# Side-chain chemistry of a minibinder against LpqN

A surface that mixes hydrocarbon, hydroxyl groups and carboxylates makes competing demands on a binder, which must cover the nonpolar parts while replacing the water it strips from the polar ones. The site considered here, formed by strands, loops and a helical stretch of the mycobacterial lipoprotein LpqN, is such a surface. All structures and changes in binding described below are computed from modelled interfaces, and none is measured.

Target sequence: MKLGSRSPAEPALAIPQPPGWESSTEMNSDIIRGAIASKDLVADGFAPNAVVTLEDLTGKVATPQAAIDGERASVTAEPESQTPGSLCGHPSLTITYNSPATETAAATAVTTLIVASEEGGKIYAATVSVQTADPSNTTYINDKQAILDGFQFGAPA

Starting minibinder, 82 residues: MKSYLEKLAEKGNVSLEKLRKELEEGSEKIEEVPSYKARALREEYKKNPDDSEIQEQLIYLIQAFFQIPADSELGKVLKKAQ

Computed backbone of the complex, before any changes:
């Protein structure tokens, strides 16, 4: 599933859509480029989702790695894991963390993939955050892996 | 010109004060989002809580990541707007 761009300079983004996951563009914004959610996998009143962000951090950070560090630092929860990597020739970081319950919201387990690029004098950072209230569900585990493995971060169109 | 939240309150015939309170509670969850701009948006909301564009963007982030409860006042008016 290709995601919309807000300018020709933006990286081309795409994510897989596993069976039973529905897409929405209603919440697309300056930050959000797409979201999918599974009504079939609802647990504790929470539908598992994957949300894709894209941010132009040109002039706010000096390198793609600094962009990744900044996105990671925006999460106040202590990560259970942090795994550096690369995606499509760009540096990446995958973190796992728990988003604690509130009075009105379920606790969720979150996996976020952060990818950053530097091309044409611009620095972009994308995130794919996949979360659920029931992280032991094997269908969710497989769907999450498919989404994260299939995320595309390509050159501008 | 009415703010985004004021327009929602009129359309849903609900208290603006209740919607503001629910938006404030949702905005606190934004600290769980791995995004430079989401954090910056929350800081701008603190300075300009009645800015229409800021309210709308914040609601979209909260709905995308945390799913505004359907039985909340904000959830009810957002479903009517869709």
């Amino acid at each position: 599933m290709k995601l919309g761009s807000r300018s020709p300079a933006e990286p081309a983004l795409a994510i897989p859509q596993p069976p039973g996951w529905e897409s929405s563009t209603e919440m697309n914004s300056d930050i959000i480029r797409g979201a999918i959610a599974s009504k079939d996998l609802v647990a504790d009143g929470f539908a598992p989702n994957a949300v894709v962000t894209l941010e132009d951090l040109t002039g706010k950070v000096a390198t793609p790695q600094a962009a990744i560090d900044g996105e990671r630092a925006s999460v106040t929860a202590e990560p259970e894991s942090q795994t550096p990597g690369s995606l499509c020739g760009h540096p990446s970081l995958t973190i796992t963390y728990n988003s604690p319950a509130t009075e009105t919201a379920a606790a969720t387990a979150v996996t976020t993939l952060i990818v950053a690029s530097e091309e044409g004098g611009k620095i972009y950072a994308a995130t794919v955050s996949v979360q659920t209230a029931d992280p032991s569900n094997t269908t969710y585990i497989n769907d999450k892996q498919a989404i994260l493995d299939g995320f595309q971060f390509g050159a501008p169109a | 010109m009415k703010s985004y939240l004021e327009k929602l309150a009129e359309k849903g015939n609900v208290s603006l004060e209740k919607l503001r309170k629910e938006l404030e509670e949702g905005s606190e969850k934004i600290e769980e989002v791995p995004s430079y701009k989401a954090r910056a948006l929350r800081e701008e909301y603190k300075k300009n809580p009645d800015d229409s564009e800021i309210q709308e963007q914040l609601i979209y982030l909260i709905q995308a990541f945390f799913q505004i409860p359907a039985d909340s006042e904000l959830g009810k008016v957002l479903k009517k707007a869709q």

Each variant is made from the running best and compared with it. Edits always refer to the binder.

## 1. Variant Q67E

Q67E places a carboxylate in a binder loop. The starting design cannot be reliably positioned on LpqN, so its Gln67 has no assignable contacts. The edit is disfavored by the calculation and is dropped. The variant's placement is equally uncertain, leaving no structural explanation.

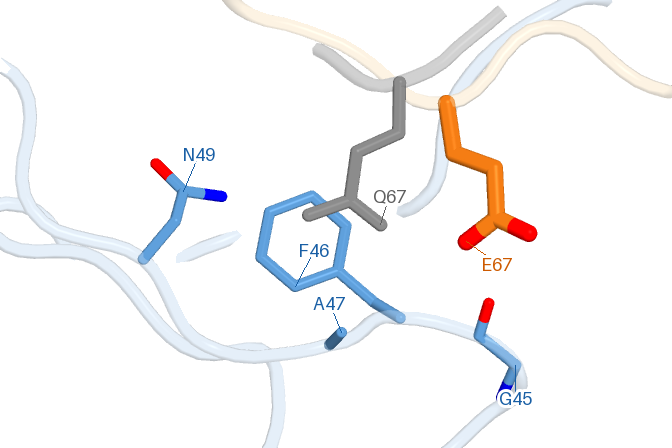
Q67E with target Gly45, Phe46, Ala47 and Asn49, showing the old side chain in gray, the new one in orange and target residues in blue. These views use one predicted model apiece and draw its polar contacts as dashes; only those that persist from model to model count as bonds in the text.

## 2. Variant E32Q

E32Q neutralizes a glutamate in helix 2 of the still unplaced starting design. It is predicted to stabilize the complex and becomes the running best.

A defined binding mode now appears. Binder Gln32 hydrogen-bonds to target Thr76 and the backbone of Ala77, bonds through its own backbone to Tyr97, and rests against Ser99 and Pro100. An amide probably suits these uncharged surroundings because it can both donate and accept hydrogen bonds, and costs less to desolvate than a carboxylate.

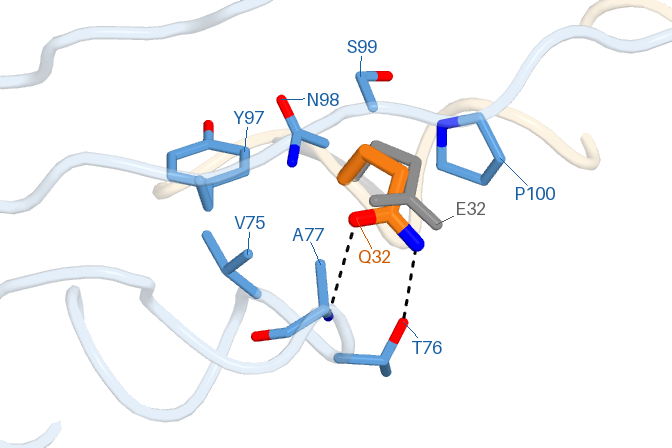
E32Q with target Thr76, Ala77, Tyr97, Ser99 and Pro100.

## 3. Variant K37H

K37H alters helix 3, where binder Lys37 forms a salt bridge with target Asp30, lies against Ile31 and Glu55, and makes a backbone hydrogen bond to Glu55. The calculation favors the edit, which is carried forward.

Binder His37 gives up the salt bridge but retains the contact with target Ile31 and the backbone bond. Elsewhere, binder Glu25, Lys29 and Phe66 gain contacts, while Glu31 loses a backbone bond to target Thr76. A compact ring may fit here better than a flexible lysine, whose salt bridge appears dispensable.

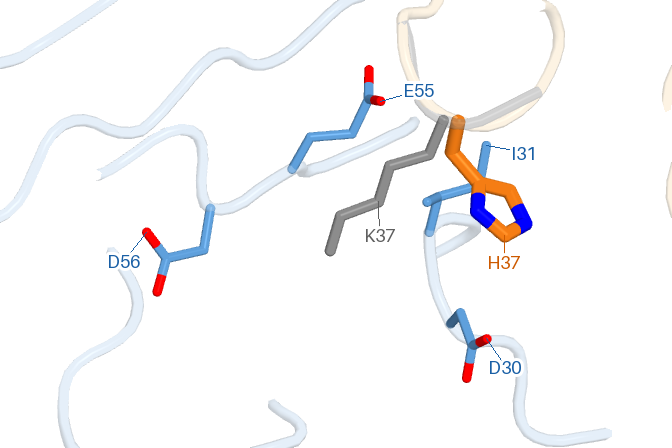
K37H with target Asp30, Ile31 and Glu55.

## 4. Variant F65M

F65M replaces an aromatic residue in helix 4. Binder Phe65 covers target Val51 and Thr53, and its backbone hydrogen-bonds to Asn49 and Gln131. The edit is predicted to destabilize the complex severely and is discarded.

Of these partners Met65 keeps only Val51, and binder Gln67 also leaves target Phe46 and Ala47. The broad, rigid ring seems to seat this segment on the target's strands in a way that a flexible hydrophobic chain cannot.

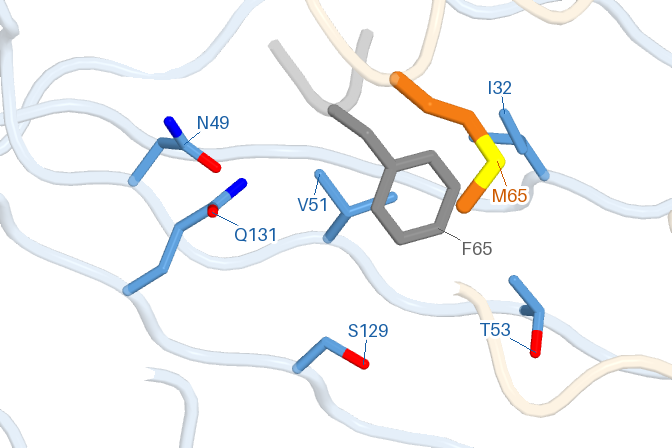
F65M with target Asn49, Val51, Thr53 and Gln131.

## 5. Variant L61M

L61M lies one turn earlier in helix 4, where binder Leu61 sits against Ile31 and Ile32 in a target loop. This substitution is predicted to be highly damaging, and leucine stays. Met61 merely grazes target Ile32. Since the side chains are similar in size and both nonpolar, the loss probably reflects how well leucine's branched shape fits the isoleucines.

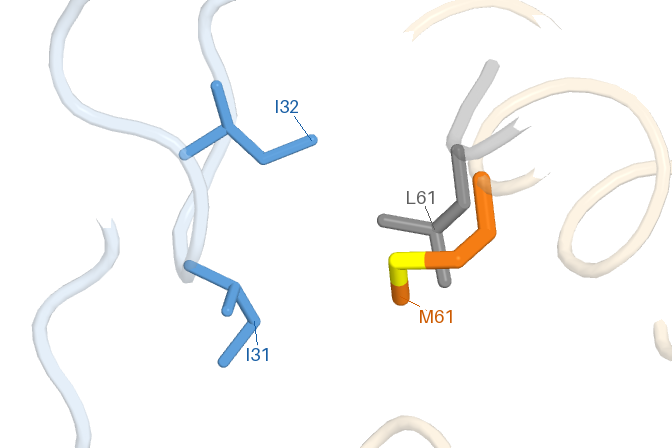
L61M with target Ile31 and Ile32.

## 6. Variant E25R+Q32Y+F65N

E25R+Q32Y+F65N changes binder Glu25 in helix 2, which hydrogen-bonds to target Thr104 beside the like-charged Glu103, together with Gln32 at target Thr76 and Phe65 over target Val51 and Thr53. The calculation strongly disfavors the combination, and it is abandoned.

No reliable binding mode remains. Removal of the phenyl ring or the glutamine amide could be responsible, but the individual effects cannot be separated.

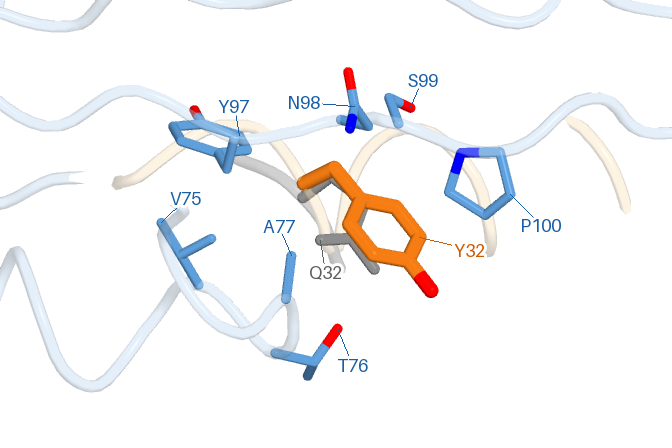
Q32Y with target Thr76, Ala77, Tyr97, Ser99 and Pro100.

## 7. Variant E25K+E31Q

E25K+E31Q reverses the charge facing target Glu103 and Thr104, and neutralizes binder Glu31, a helix 2 residue whose backbone hydrogen-bonds to that of target Thr76. The pair is predicted to be advantageous and enters the running best.

Binder Lys25 forms a salt bridge with target Glu103 but lacks the bond to Thr104, and binder Lys21 loses its own bridge to Glu103. Gln31 preserves the backbone pairing, while binder Tyr36 shifts from target Val61 and Gly70 to Lys60. Reduced negative charge may help near an acidic surface, though neither edit can be credited alone.

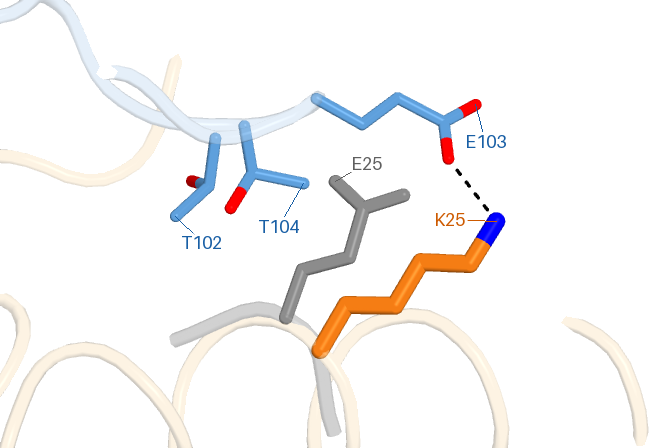
E25K with target Thr102, Glu103 and Thr104.

## 8. Variant L19A+K25E+V33I

L19A+K25E+V33I shortens binder Leu19, a helix 2 residue with no persistent target contact, and reverts Lys25, the partner of target Glu103. It also enlarges binder loop residue Val33, which brushes target Ser74 and Val75. The variant is predicted to stabilize the complex, and all three edits are kept.

Binder Glu25 again faces a like charge, Ala19 remains out of contact and Ile33 stays marginal, although Gln31 now also leans on target Thr76. These contacts do little to explain the gain, but they suggest that the salt bridge at position 25 is not essential.

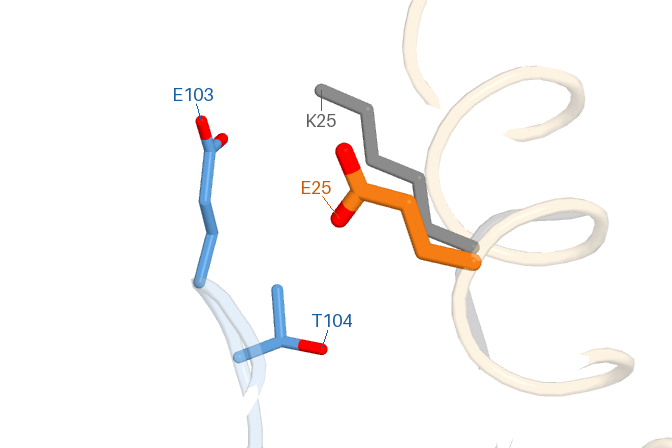
K25E with target Glu103 and Thr104.

## 9. Variant R39H+F65L

R39H+F65L replaces binder Arg39 in helix 3, which touches and hydrogen-bonds to target Ser74, and the Phe65 ring over target Val51 and Thr53. A large destabilization is predicted, so the running best is unchanged.

His39 still touches Ser74 but makes no hydrogen bond. Leu65 loses Thr53 and the backbone bond to Asn49, and binder Leu61 and Ala64 lose contacts too. The resemblance to F65M implicates the missing ring, although R39H may contribute.

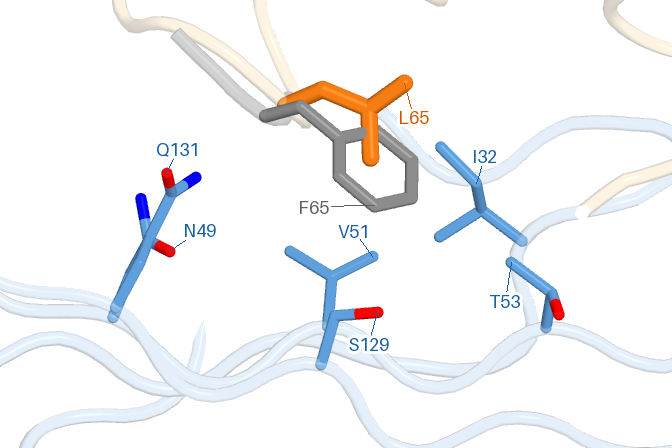
F65L with target Asn49, Val51, Thr53 and Gln131.

## 10. Variant S35R+F65I

S35R+F65I pairs an aliphatic replacement for binder Phe65 with enlargement of Ser35, a loop residue that hydrogen-bonds to target Glu55 and, through its backbone, to Ser74. The variant is strongly disfavored by the calculation and is set aside.

The binder can no longer be placed with confidence. Arginine could in principle pair with Glu55, but may be too bulky here, and loss of the ring is itself a plausible cause.

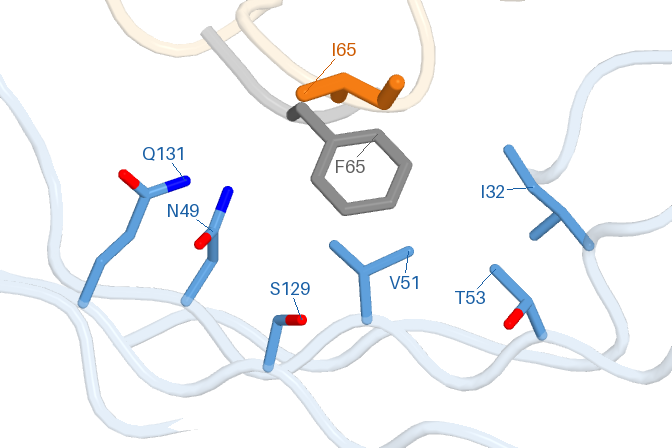
F65I with target Val51, Thr53 and Gln131, with the variant laid onto the earlier design's pose.

## 11. Variant S72E

S72E adds charge at binder Ser72, a loop residue with no lasting contact with LpqN. The edit is predicted to be very damaging and is not retained.

Glu72 has no regular partner either. Some contacts form elsewhere, but binder Gln31 and Ala64 lose their backbone bonds to target Thr76 and Asn49. No direct contact accounts for the result, which may arise from an altered loop conformation or longer-range repulsion.

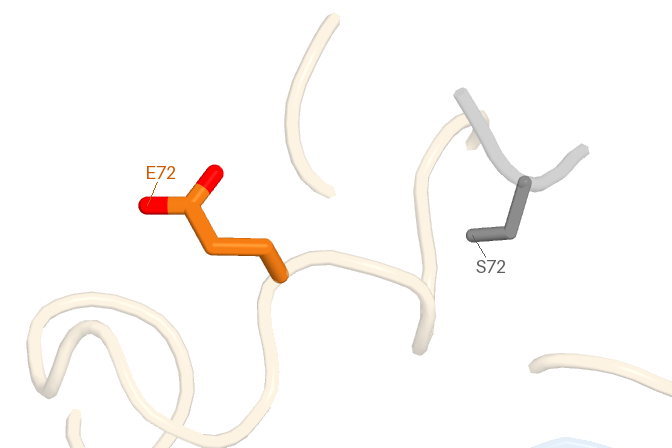
S72E with the old binder laid onto the new pose and no target residue near enough to draw.

## 12. Variant Q32L+S35L

Q32L+S35L removes the binder amide that bonds to target Thr76 and Ala77 and the hydroxyl that bonds to target Glu55. The calculation disfavors it by a wide margin, and both polar residues stay.

Those side-chain bonds disappear, though the backbone bonds at both positions survive. Leu35 touches target Ile31, Thr53 and Glu55, while binder Leu61 loses both target isoleucines. The added hydrocarbon apparently fails to repay the lost hydrogen bonds and may displace helix 4.

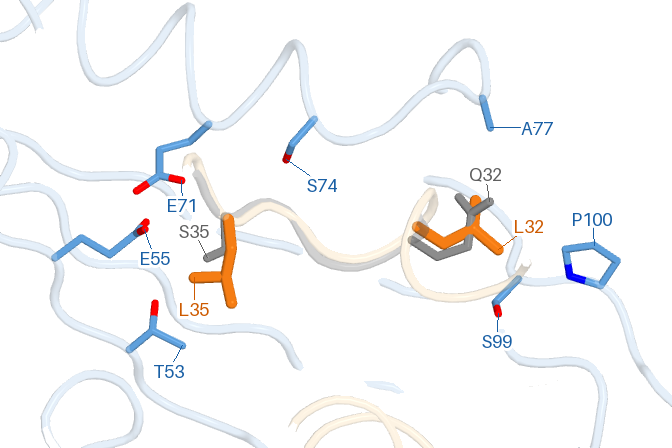
Q32L+S35L with target Thr53, Glu55, Ser74, Ala77, Ser99 and Pro100.

## 13. Variant I62V+V77A

I62V+V77A trims binder Ile62 in helix 4 and Val77 in helix 5, neither of which regularly contacts the target. The variant is predicted to be advantageous and becomes the running best.

The new residues also stay off the interface, but binder Phe65 now reaches target Ile32, while binder Lys29 leaves target Thr102. Repacking within the binder may let the ring settle more fully.

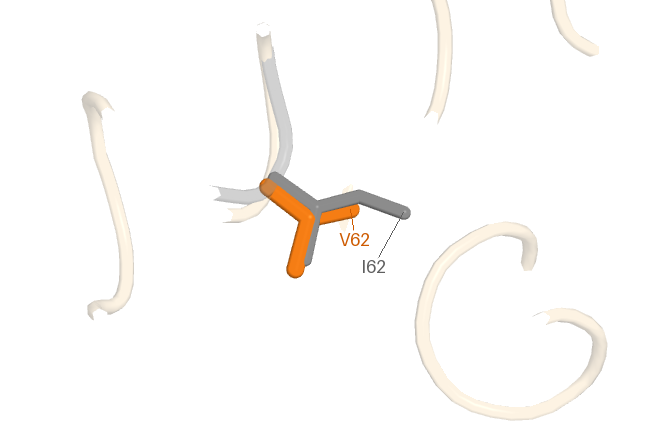
I62V, with no target residue close enough to draw.

## 14. Variant L61F+F66V

In helix 4, L61F+F66V enlarges binder Leu61, which meets target Ile31 and Ile32, and shrinks Phe66, which skims target Phe46, Ser99 and Gln131. It is predicted to destabilize the complex greatly and is rejected.

Phe61 retains both isoleucines, and Val66 only brushes target Ala105. However, binder Gln31 and Ala64 lose their backbone bonds to target Thr76 and Asn49. Either size change could shift the binder enough to disturb these bonds.

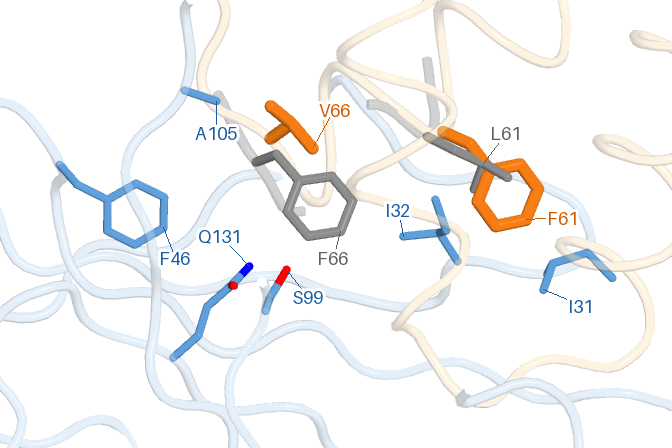
L61F+F66V with target Ile31, Ile32, Phe46, Ser99, Ala105 and Gln131.

## 15. Variant Y36L+H37M

Y36L+H37M replaces adjacent rings in helix 3. Binder Tyr36 covers target Leu57, Val61 and Gly70, and His37 meets target Ile31. The pair is disfavored by the calculation and is dropped.

Both positions keep their backbone bonds, and Met37 adds contact with target Glu55. Leu36, however, misses Val61, and binder Ser35 and Arg39 lose their hydrogen bonds to target Ser74. The rings may help hold this segment in register.

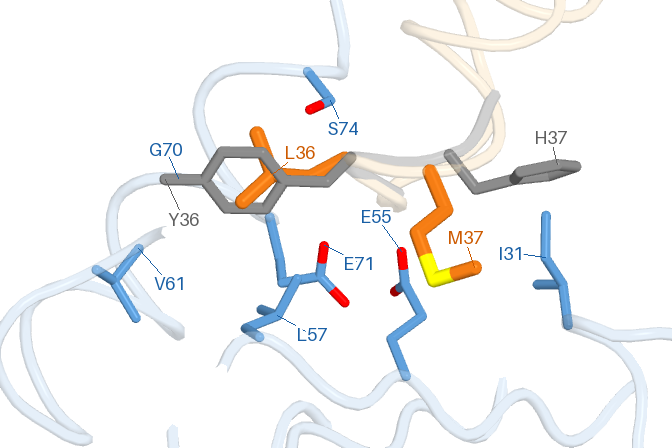
Y36L+H37M with target Ile31, Glu55, Leu57, Val61, Gly70 and Ser74.

## 16. Variant Q31A+F66G+Q67N

Q31A+F66G+Q67N shortens binder Gln31, paired with target Thr76, and the lightly engaged Phe66. It also shortens Gln67, which lies against target Phe46 and Ala47 and hydrogen-bonds to the Ala47 backbone. The combination is predicted to be damaging and is not adopted.

All three replacements make only glancing contact, and the bonds from these positions to Thr76 and Ala47 vanish. Shorter reach is a likely cause, perhaps compounded by glycine loosening the end of helix 4.

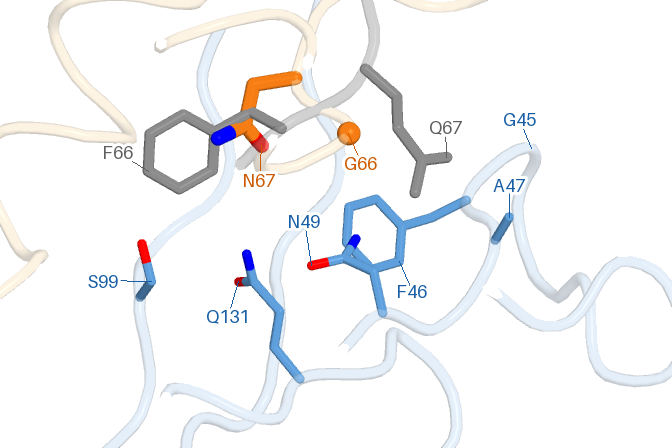
Q67N and F66G with target Phe46, Ala47, Asn49, Ser99 and Gln131.

## What the predictions favor at this site

The best design overall is that of variant 13, which carries L19A+E31Q+E32Q+V33I+K37H+I62V+V77A. The calculation favors it greatly over the start and models its interface with confidence.

Final sequence: MKSYLEKLAEKGNVSLEKARKELEEGSEKIQQIPSYHARALREEYKKNPDDSEIQEQLIYLVQAFFQIPADSELGKALKKAQ

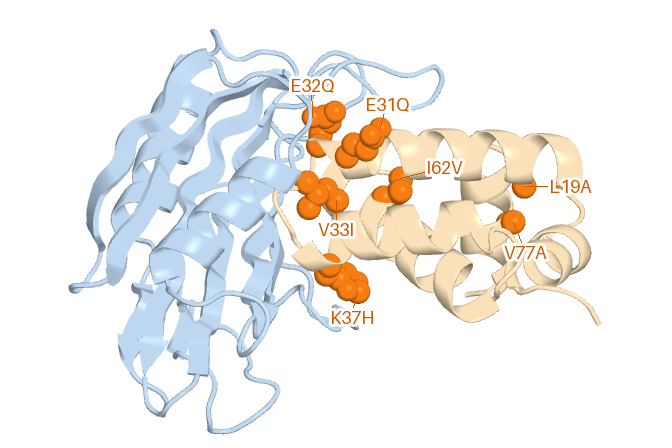
The final complex, with the target in pale blue, the binder in pale orange and side chains that differ from the start as orange spheres.

The predictions favor a closely fitted nonpolar patch on binder helix 4, with phenylalanine at 65 over target Ile32, Val51 and Thr53, and leucine at 61 against target Ile31 and Ile32. On the polar side, they favor a neutral amide at binder position 32, beside target Thr76 and Ala77, and histidine over lysine at 37.

Evidence from combined edits is less specific. It supports keeping the binder's small Ser35 hydroxyl at target Glu55, its Tyr36 ring over target Leu57 and Val61, Arg39 at target Ser74, and Gln31 and Gln67 at target Thr76 and Ala47, respectively. Binder position 25 appears to accept either charge.

The calculation argues against nonaromatic residues at binder position 65, methionine at 61, glutamate at 32 or 72, and exchanging hydrogen-bonding side chains for hydrocarbon. Designs that preserve the backbone bonds to target Asn49 and Thr76 generally fare better, and even edits outside the interface can disturb those bonds.